# Fitting a helical minibinder to a SiaC family protein

This site asks a binder to cover exposed hydrophobic side chains while satisfying the carboxylates around them, which are costly to take out of water. The target is a SiaC family regulatory phosphoprotein domain-containing protein from Cytophagales, and the binder has 90 residues.

Target sequence: MKSLEIEESYYSPRISFDVRHNEFVISGESYLEHAYEFYKPVINWLEQYLKNNKNPLTIQFQLTYFNTPSSGMIFTILKMLEEYQQAQHIPIKIAWFVSPNNEELLAEGEMFKEDFPTLPFEFKIPTMVA

Starting binder: MTETERRWLASQLRRAERRLRRLKAAAAEAGLAGLVEAMERAAAGVESRMDRHAIRAGFILDHPELRELFPERQREFLRDFLRDIARARR

Here is the predicted structure of the unmutated complex.
């Protein structure tokens, strides 16, 4: 299946779902009023990928901000991953990247973890790329 | 209302409760405890947990002293929360 690459814009995050290297990243800011229109192709891509995936999957959320419509789309993605893990018994991990100083983003990650207690969440500090 | 919508609203209620706790702490530091008490009095006559939070969100948005304790992006949460509750009542 072909990788999904979407460049970030002023209102939308970068999407980098790299099948070859098994890396799945959502990064930047998500400040979309009509978040469904942006995330629909992302969700559709994941649905198709998961139909035939037999590998453990880690989704990396490297978001620095997101509004409530975007939060609803993140919730939808997490629910789909929860259902996949339960149905296929393939390990799923959520990597939530957040600086220790960003209490609000940390709290959002903790609340998503509470929303989906069967999905393993790993909280990570962003790594600077030299 | 679908199961996904129900789970989403439950998630939003937890977020509202977390933000309410932080607002109350900030309001106490700012000398605004009396205004928080007025907010809780306005909510107290309503049995529904969802409706009490709708009243609190509206109260915060109507009172600049409380509203200004939230960053602008957090104020957008309160407006979206009220909209989601209004849809759920349908």
């Amino acid at each position: 299946m072909k990788s999904l690459e979407i460049e970030e814009s002023y209102y939308s995050p970068r999407i980098s779902f790299d099948v070859r290297h098994n890396e799945f990243v959502i990064s930047g800011e998500s400040y979309l009023e009509h978040a469904y229109e942006f995330y629909k192709p992302v969700i559709n891509w994941l649905e198709q990928y998961l139909k035939n995936n037999k590998n453990p999957l880690t989704i990396q959320f490297q978001l620095t901000y997101f509004n409530t419509p975007s939060s609803g789309m993140i919730f939808t993605i997490l629910k789909m991953l929860e259902e996949y893990q339960q149905a296929q018994h393939i390990p799923i991990k959520i990597a939530w990247f957040v600086s220790p100083n960003n209490e609000e983003l940390l709290a959002e990650g903790e609340m998503f973890k509470e929303d989906f207690p069967t999905l393993p969440f790993e909280f990570k500090i962003p790594t600077m790329v030299a | 209302m679908t199961e996904t919508e129900r789970r989403w609203l439950a998630s939003q209620l937890r977020r509202a409760e977390r933000r309410l706790r932080r607002l109350k702490a900030a309001a106490a530091e700012a000398g605004l405890a009396g205004l928080v008490e007025a907010m809780e009095r306005a909510a107290a006559g309503v049995e529904s947990r969802m409706d009490r939070h709708a009243i609190r969100a509206g109260f915060i948005l109507d009172h600049p002293e409380l509203r200004e304790l939230f960053p602008e992006r957090q104020r957008e949460f309160l407006r979206d929360f009220l909209r989601d509750i209004a849809r759920a009542r349908r």

All structures and outcomes here are computed predictions, not laboratory measurements.

Initially, binder helix 1 lays Trp8 against target Gly72 and Phe75, and runs arginines along the target's acidic stretch from Glu104 to Asp115. Binder helix 5 meets target Tyr65 and Thr68. Each new design is made from, and compared with, the best so far, called the working design.

## Glu3→Val/Ser11→Arg/Phe77→Val

Introduced into this binder, Glu3→Val/Ser11→Arg/Phe77→Val is a large setback for predicted binding. Binder Ser11 hydrogen-bonds to target Asp115, while the other two residues only graze the surface. Arginine may be too bulky here, though the variant has no reliable placement to confirm it.

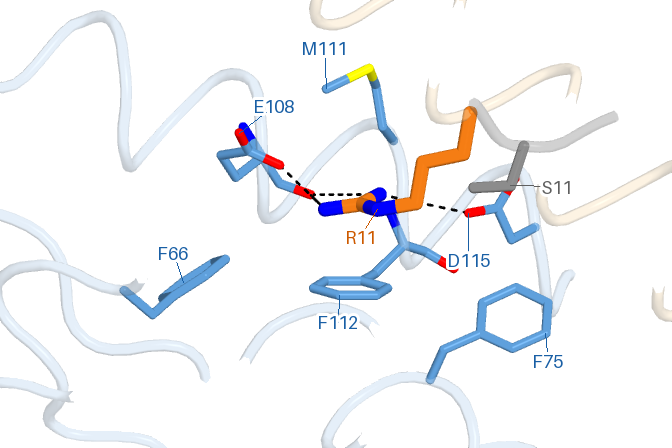
Ser11→Arg, with the old side chain gray, the new one orange, and target residues including Phe75 and Asp115 blue. Dashes in these pictures mark polar contacts in a single prediction; the text goes by what most predictions agree on, which may be fewer bonds.

## Arg7→Thr/Arg15→Asp/Phe77→Tyr

Binding after Arg7→Thr/Arg15→Asp/Phe77→Tyr is predicted to be much weaker, with no convincing complex. Binder Arg15 pairs with target Glu108 and Asp115, both of which would probably repel aspartate. Threonine also lacks the reach of binder Arg7 toward target Phe75 and Glu82.

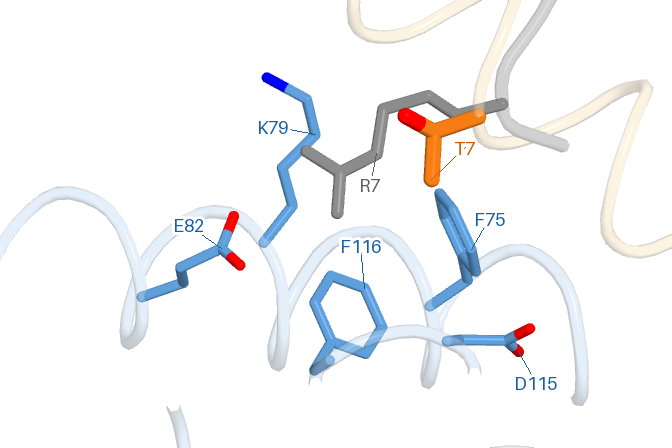
Arg7→Thr, overlaid on the earlier pose, near target Phe75, Lys79 and Glu82.

## Arg7→Lys/Arg73→Glu/Asp80→Gly

The Arg7→Lys/Arg73→Glu/Asp80→Gly variant is expected to associate less readily than the working design, and its placement is uncertain. Lysine retains a positive charge that sits close to target Lys79. The other mutations alter residues resting on target Tyr65 and Thr68, and glycine may loosen helix 5.

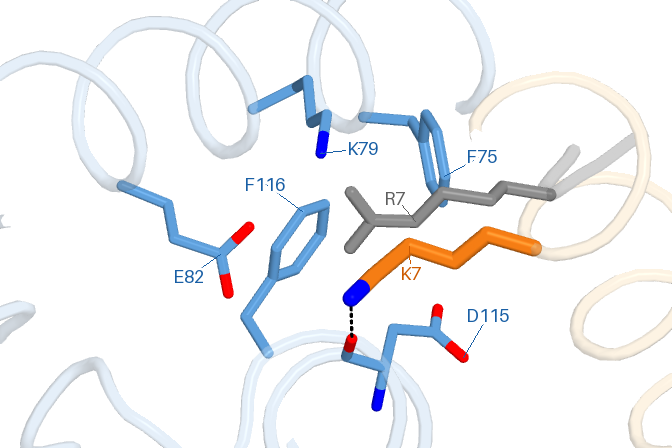
Arg7→Lys beside target Lys79, Glu82 and Phe116.

## Arg7→Asn/Trp8→His/Arg19→Asn

For Arg7→Asn/Trp8→His/Arg19→Asn, the computed effect on binding is strongly unfavorable. No dependable pose emerges, but histidine offers target Phe75 less hydrophobic surface than tryptophan, and asparagine cannot replace the salt bridge from binder Arg19 to target Glu108.

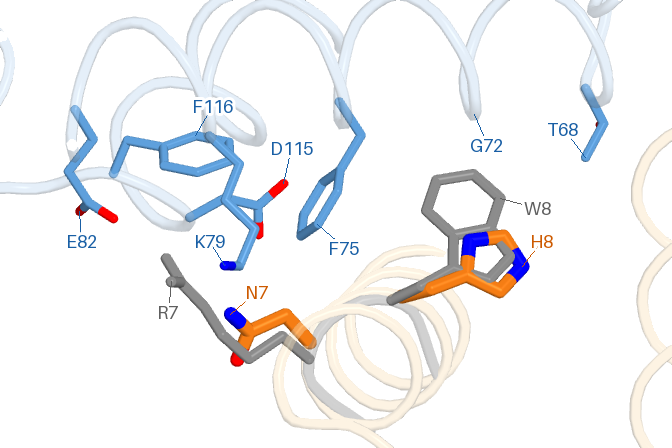
Arg7→Asn/Trp8→His, overlaid on the earlier pose, near target Gly72, Phe75 and Lys79.

## Arg14→Tyr/Gln74→Ile/Glu76→Arg

The prediction for Arg14→Tyr/Gln74→Ile/Glu76→Arg is much poorer binding, without a settled pose. Tyrosine lacks the charge with which binder Arg14 bridges target Glu114 and Asp115. That seems the likeliest cost, since both helix 5 residues make only glancing contact.

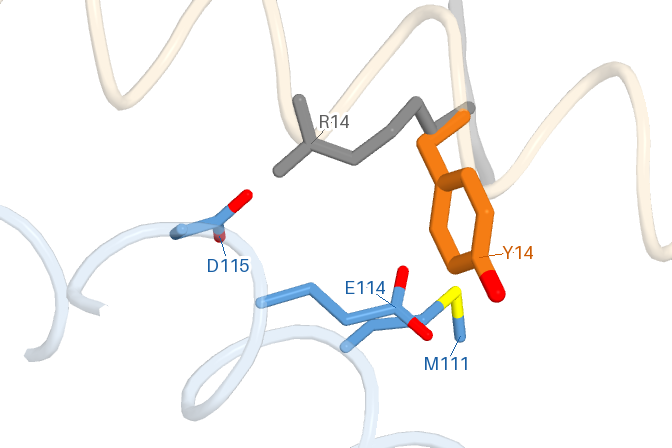
Arg14→Tyr, overlaid on the earlier pose, near target Met111, Glu114 and Asp115.

## Trp8→Phe/Arg18→Tyr/Phe81→Leu

With Trp8→Phe/Arg18→Tyr/Phe81→Leu, predicted affinity rises, and this becomes the working design. Binder Phe8 still covers target Gly72 and Phe75, though not Ser71. Binder Tyr18 takes over the packing on target Ala107 and Met111, a nonpolar patch that plausibly suits a ring better than arginine. Binder position 81 stays off the interface.

Nearby, binder Ser11 gains packing on target Phe75, and binder Arg14 on target Met111 and Glu114, while binder Arg22 loses its bridge to target Glu104. The mutations arrive together, so none takes sole credit.

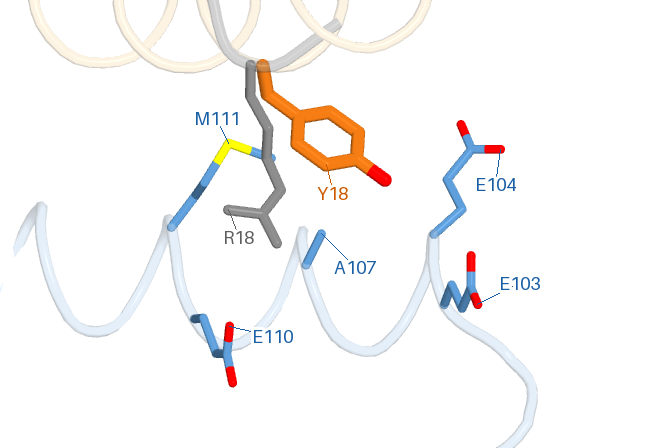
Arg18→Tyr beside target Glu104, Ala107 and Met111.

## Arg14→His/Arg15→Met/Arg73→Ala

Introducing Arg14→His/Arg15→Met/Arg73→Ala sets predicted binding far back and leaves the complex undefined. It removes neighbouring charges that pair with target Glu108, Glu114 and Asp115, perhaps leaving that cluster unsatisfied, and truncates the side chain lying on target Tyr65.

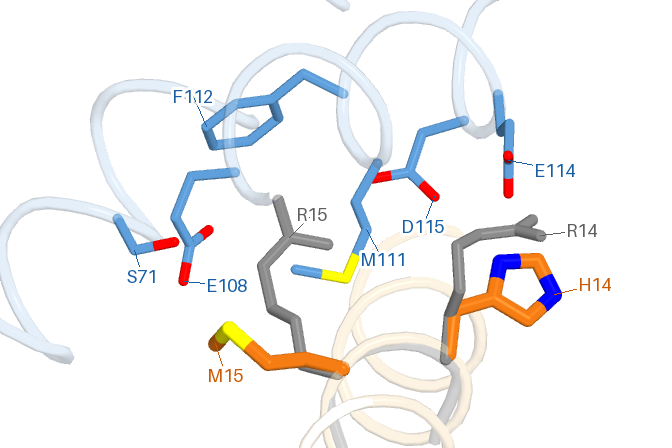
Arg14→His/Arg15→Met, overlaid on the earlier pose, near target Glu108, Met111 and Asp115.

## Arg7→Lys/Ser11→Lys/Phe77→Ala

Modelled binding after Arg7→Lys/Ser11→Lys/Phe77→Ala is far weaker, with no trustworthy pose. Binder Ser11 sits against target Phe75 and Asp115, where a long side chain may again be crowded. However, both serine replacements accompany loss of binder Phe77, so the causes cannot be separated.

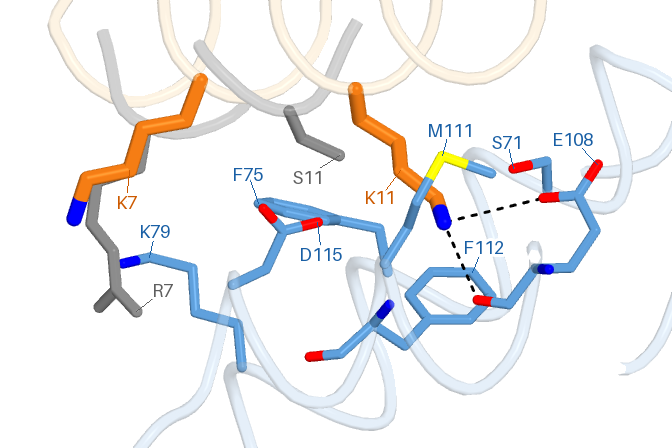
Arg7→Lys/Ser11→Lys beside target Phe75, Lys79 and Asp115.

## Arg7→Gln/Arg19→Lys/Asp80→Asn

The Arg7→Gln/Arg19→Lys/Asp80→Asn variant is predicted to associate less readily. Binder Gln7 hydrogen-bonds to target Lys79 but gives up target Glu82, Asp115 and Phe116. Binder Lys19 keeps its charge yet loses the bridges to target Glu104 and Glu108, suggesting that arginine's reach and forked head matter. Binder Asn80 stays on target Thr68, while binder Thr4 and Arg14 lose packing on target Lys79 and Met111, respectively.

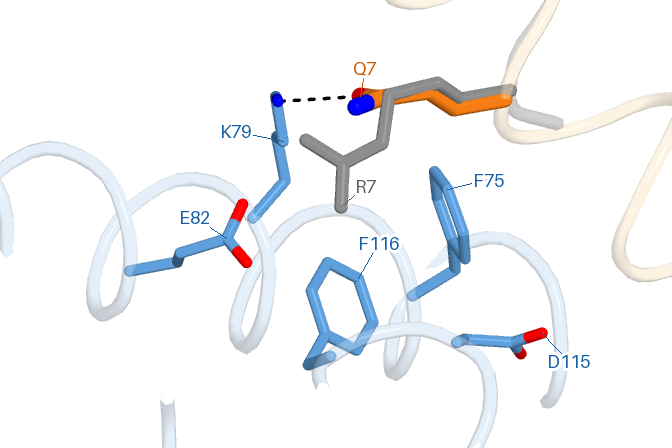
Arg7→Gln beside target Lys79, Glu82 and Phe116.

## Arg14→Pro/Tyr18→Arg/Arg22→Ala

The computed verdict on Arg14→Pro/Tyr18→Arg/Arg22→Ala is strongly unfavorable, and the binder cannot be placed reliably. Proline cannot pair with target Glu114 and Asp115 and probably distorts helix 1. The ring over target Ala107 also goes, whereas binder Arg22 has little contact to lose.

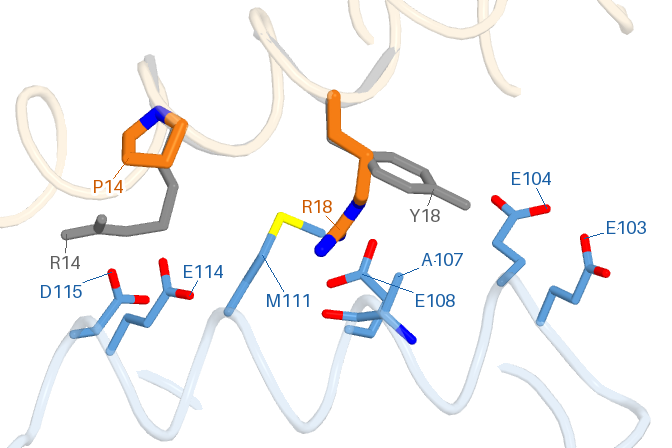
Arg14→Pro/Tyr18→Arg, overlaid on the earlier pose, near target Ala107, Met111 and Glu114.

## Arg15→Leu/Tyr18→Phe/Arg19→Ser

Arg15→Leu/Tyr18→Phe/Arg19→Ser comes out with much poorer predicted binding and no clear docking. Both arginines that pair with target Glu108 disappear, which plausibly matters more than the missing tyrosine hydroxyl.

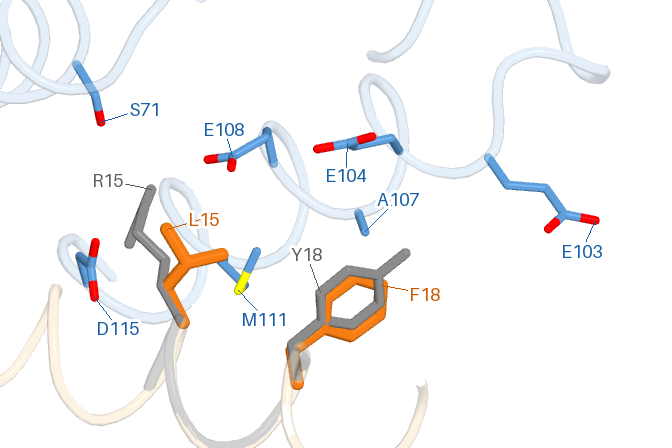
Arg15→Leu/Tyr18→Phe, overlaid on the earlier pose, near target Ala107, Glu108 and Met111.

## Phe8→Met/Arg73→Met/Glu76→Ile

With Phe8→Met/Arg73→Met/Glu76→Ile, modelled affinity falls sharply. Binder Met8 keeps target Phe75 but leaves Gly72, whose exposed backbone probably suits a flat ring. Binder Met73 lies against target Tyr31 and Tyr65, and binder Ile76 finds no lasting partner. Helix 1 also loses packing on target Phe116 and Glu114, and its bridge to target Glu104.

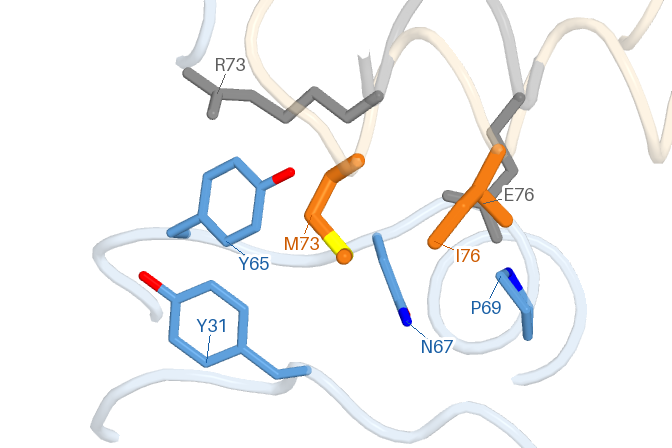
Arg73→Met/Glu76→Ile beside target Tyr31, Tyr65 and Asn67.

## Phe8→Met/Arg15→Ala/Tyr18→Gln

In this binder, Phe8→Met/Arg15→Ala/Tyr18→Gln is a major predicted setback, yielding no credible pose. The rings covering target Phe75 and Met111 go, as does the side chain spanning target Glu108 and Phe112, so helix 1 probably buries too little surface.

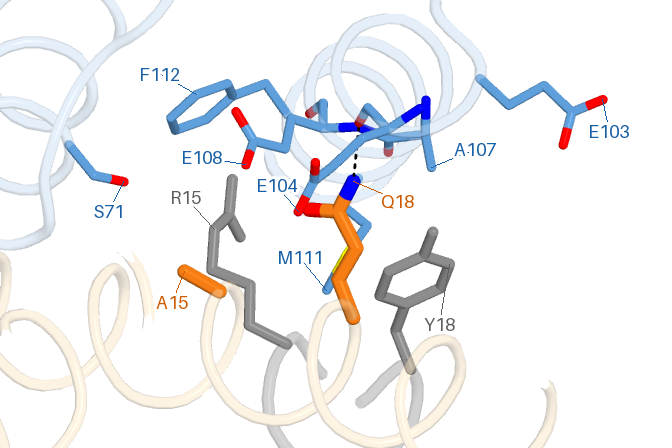
Arg15→Ala/Tyr18→Gln beside target Ala107, Glu108 and Met111.

## Ala16→Phe/Ser48→Asp/Asp84→Leu

Binding after Ala16→Phe/Ser48→Asp/Asp84→Leu is predicted to be stronger, and all three mutations carry forward. These positions, in helix 1, a loop and helix 5, make no persistent target contact before or after, so direct contacts do not explain the gain. Better packing within the binder is one possibility.

Elsewhere, binder Arg7 regains target Phe75, binder Phe8 reaches target Ser71, and binder Arg73 bridges to target Glu29, although binder Arg14 loses its packing on target Met111.

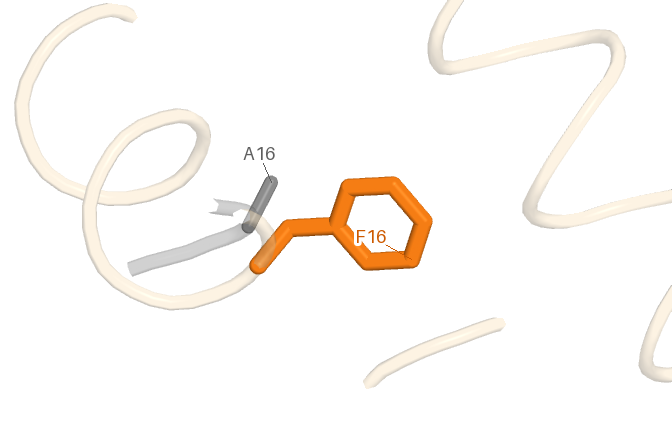
Ala16→Phe, with no target residue close enough to draw.

## Gln12→Pro/Arg14→Glu/Phe77→Tyr

The Gln12→Pro/Arg14→Glu/Phe77→Tyr variant is expected to associate far less readily, and its geometry is unresolved. Binder Gln12 and Phe77 only brush the target, but proline likely disrupts helix 1, and the new glutamate would face like charges on target Glu114 and Asp115.

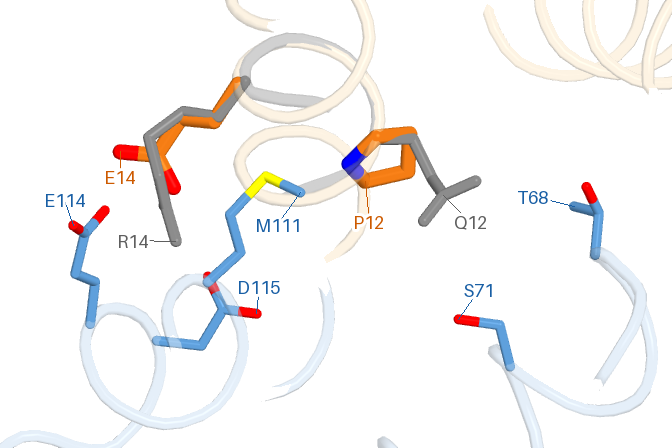
Gln12→Pro/Arg14→Glu, overlaid on the earlier pose, near target Ser71, Glu114 and Asp115.

## Arg15→Tyr/Tyr18→His/Arg19→His

For Arg15→Tyr/Tyr18→His/Arg19→His, the predicted effect is highly unfavorable, with no secure placement. Histidine, short and mostly neutral, is unlikely to maintain the bridges from binder Arg19 to target Glu104 and Glu108. The other two mutations reshape the cover over target Met111.

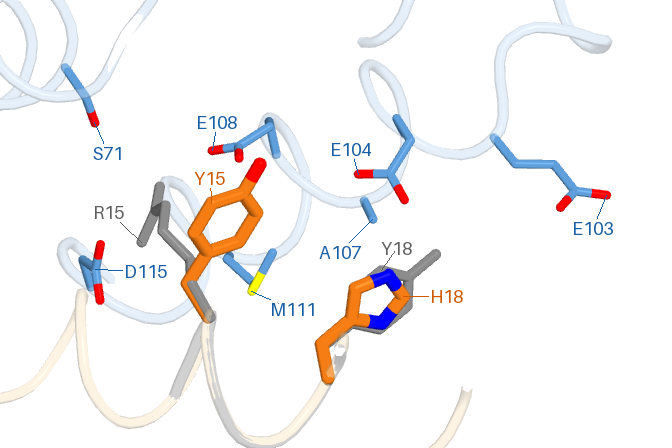
Arg15→Tyr/Tyr18→His, overlaid on the earlier pose, near target Ala107, Glu108 and Met111.

## Phe8→Leu/Arg14→Ala/Asp80→Asn

The upshot of Phe8→Leu/Arg14→Ala/Asp80→Asn is much poorer computed binding and an uncertain pose. Branched leucine may fit poorly over target Gly72, and alanine cannot bridge target Glu114 and Asp115. The swap beside target Thr68 is chemically milder.

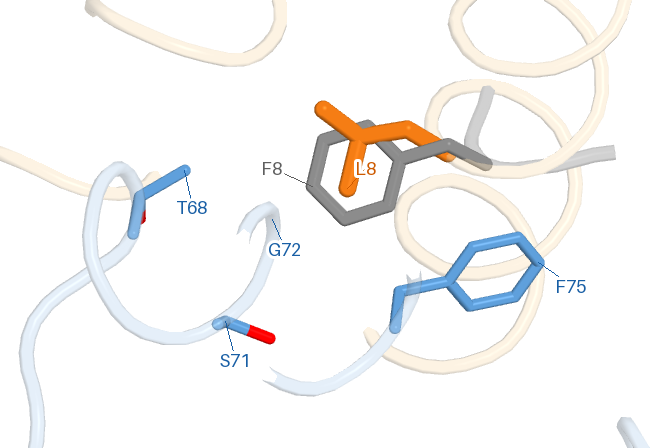
Phe8→Leu beside target Ser71, Gly72 and Phe75.

## Arg7→Glu/Arg15→His/Asp80→Ser

With Arg7→Glu/Arg15→His/Asp80→Ser, predicted affinity increases, giving a new working design. Binder Glu7 gives up target Glu82 and Asp115, but stays on target Phe75 and turns the repulsion with target Lys79 into a salt bridge. Binder His15 rests on target Glu108 and Met111 without arginine's salt bridges, perhaps affordably because binder Arg14 and Arg19 serve the same carboxylates.

Binder Ser80 keeps its packing on target Thr68 but loses the hydrogen bond. Binder Glu76 now hydrogen-bonds to that threonine and lies against target Asn67, possibly helped by removal of the nearby negative charge. Binder Thr4 and Ser11 lose packing on target Lys79 and Phe75, respectively. No one mutation can be credited.

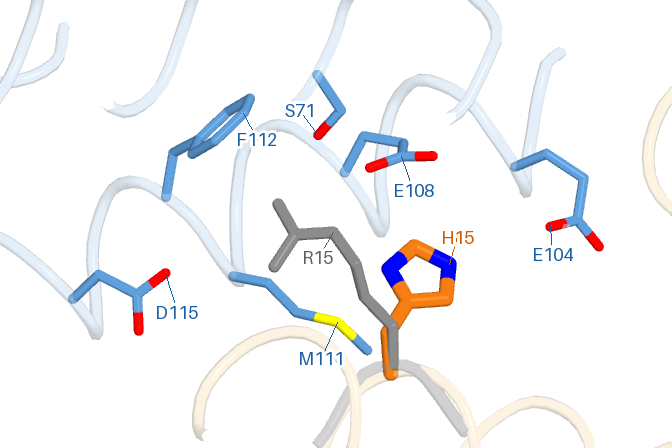
Arg15→His beside target Glu108, Met111 and Asp115.

## Gln12→Glu/His15→Tyr/Arg73→Ile

Introducing Gln12→Glu/His15→Tyr/Arg73→Ile is a severe setback for modelled binding, leaving no well-defined complex. Binder Arg73 bridges to target Glu29 and both packs and hydrogen-bonds with target Tyr31 and Tyr65, a network isoleucine cannot fully reproduce. Tyrosine may also be too large beside target Glu108, and glutamate adds negative charge near an acidic surface.

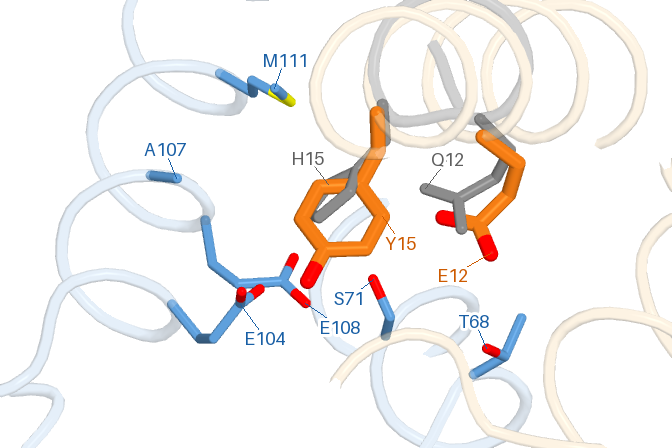
Gln12→Glu/His15→Tyr, overlaid on the earlier pose, near target Ser71, Glu108 and Met111.

## The final design and what the target wants

The best design adds Arg7→Glu/Arg15→His/Asp80→Ser to Trp8→Phe/Arg18→Tyr/Phe81→Leu and Ala16→Phe/Ser48→Asp/Asp84→Leu. It is predicted to bind far better than the starting binder, through a confidently modelled interface.

Final binder: MTETEREFLASQLRHFEYRLRRLKAAAAEAGLAGLVEAMERAAAGVEDRMDRHAIRAGFILDHPELRELFPERQREFLRSLLRLIARARR

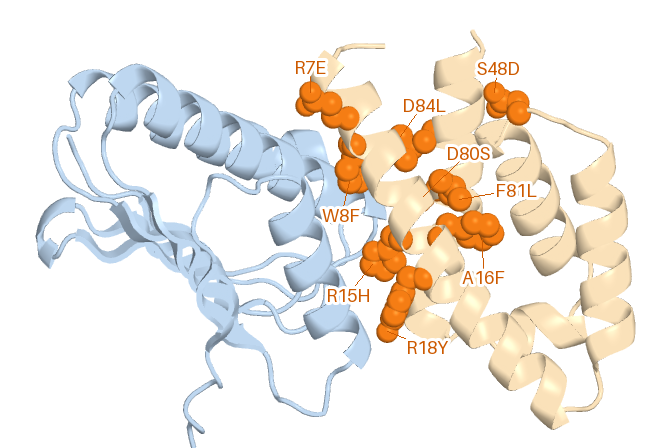
The final complex, with the target pale blue, the binder pale orange and the mutated side chains as orange spheres.

The predictions favor a helix with aromatic packing flanked by matched charges. Binder Phe8 covers target Gly72 and Phe75, while binder His15 and Tyr18 cover target Met111. Binder Glu7 complements target Lys79, and binder Arg14, Arg19 and Arg22 follow the acidic stretch from target Asp115 to Glu103. Binder position 11 appears best kept small and polar. On helix 5, the predictions favor Arg73 against target Glu29, Tyr31 and Tyr65, with binder Glu76 and Ser80 around target Thr68. Positions outside the interface also deserve attention.

The predictions discourage prolines in helix 1, aliphatic residues or histidine at binder position 8, long cations at 11, and replacing the arginines at 14, 19 or 73. At binder position 15, only arginine and histidine appear in working designs. Because every design changes three residues, these preferences remain inferences from combinations.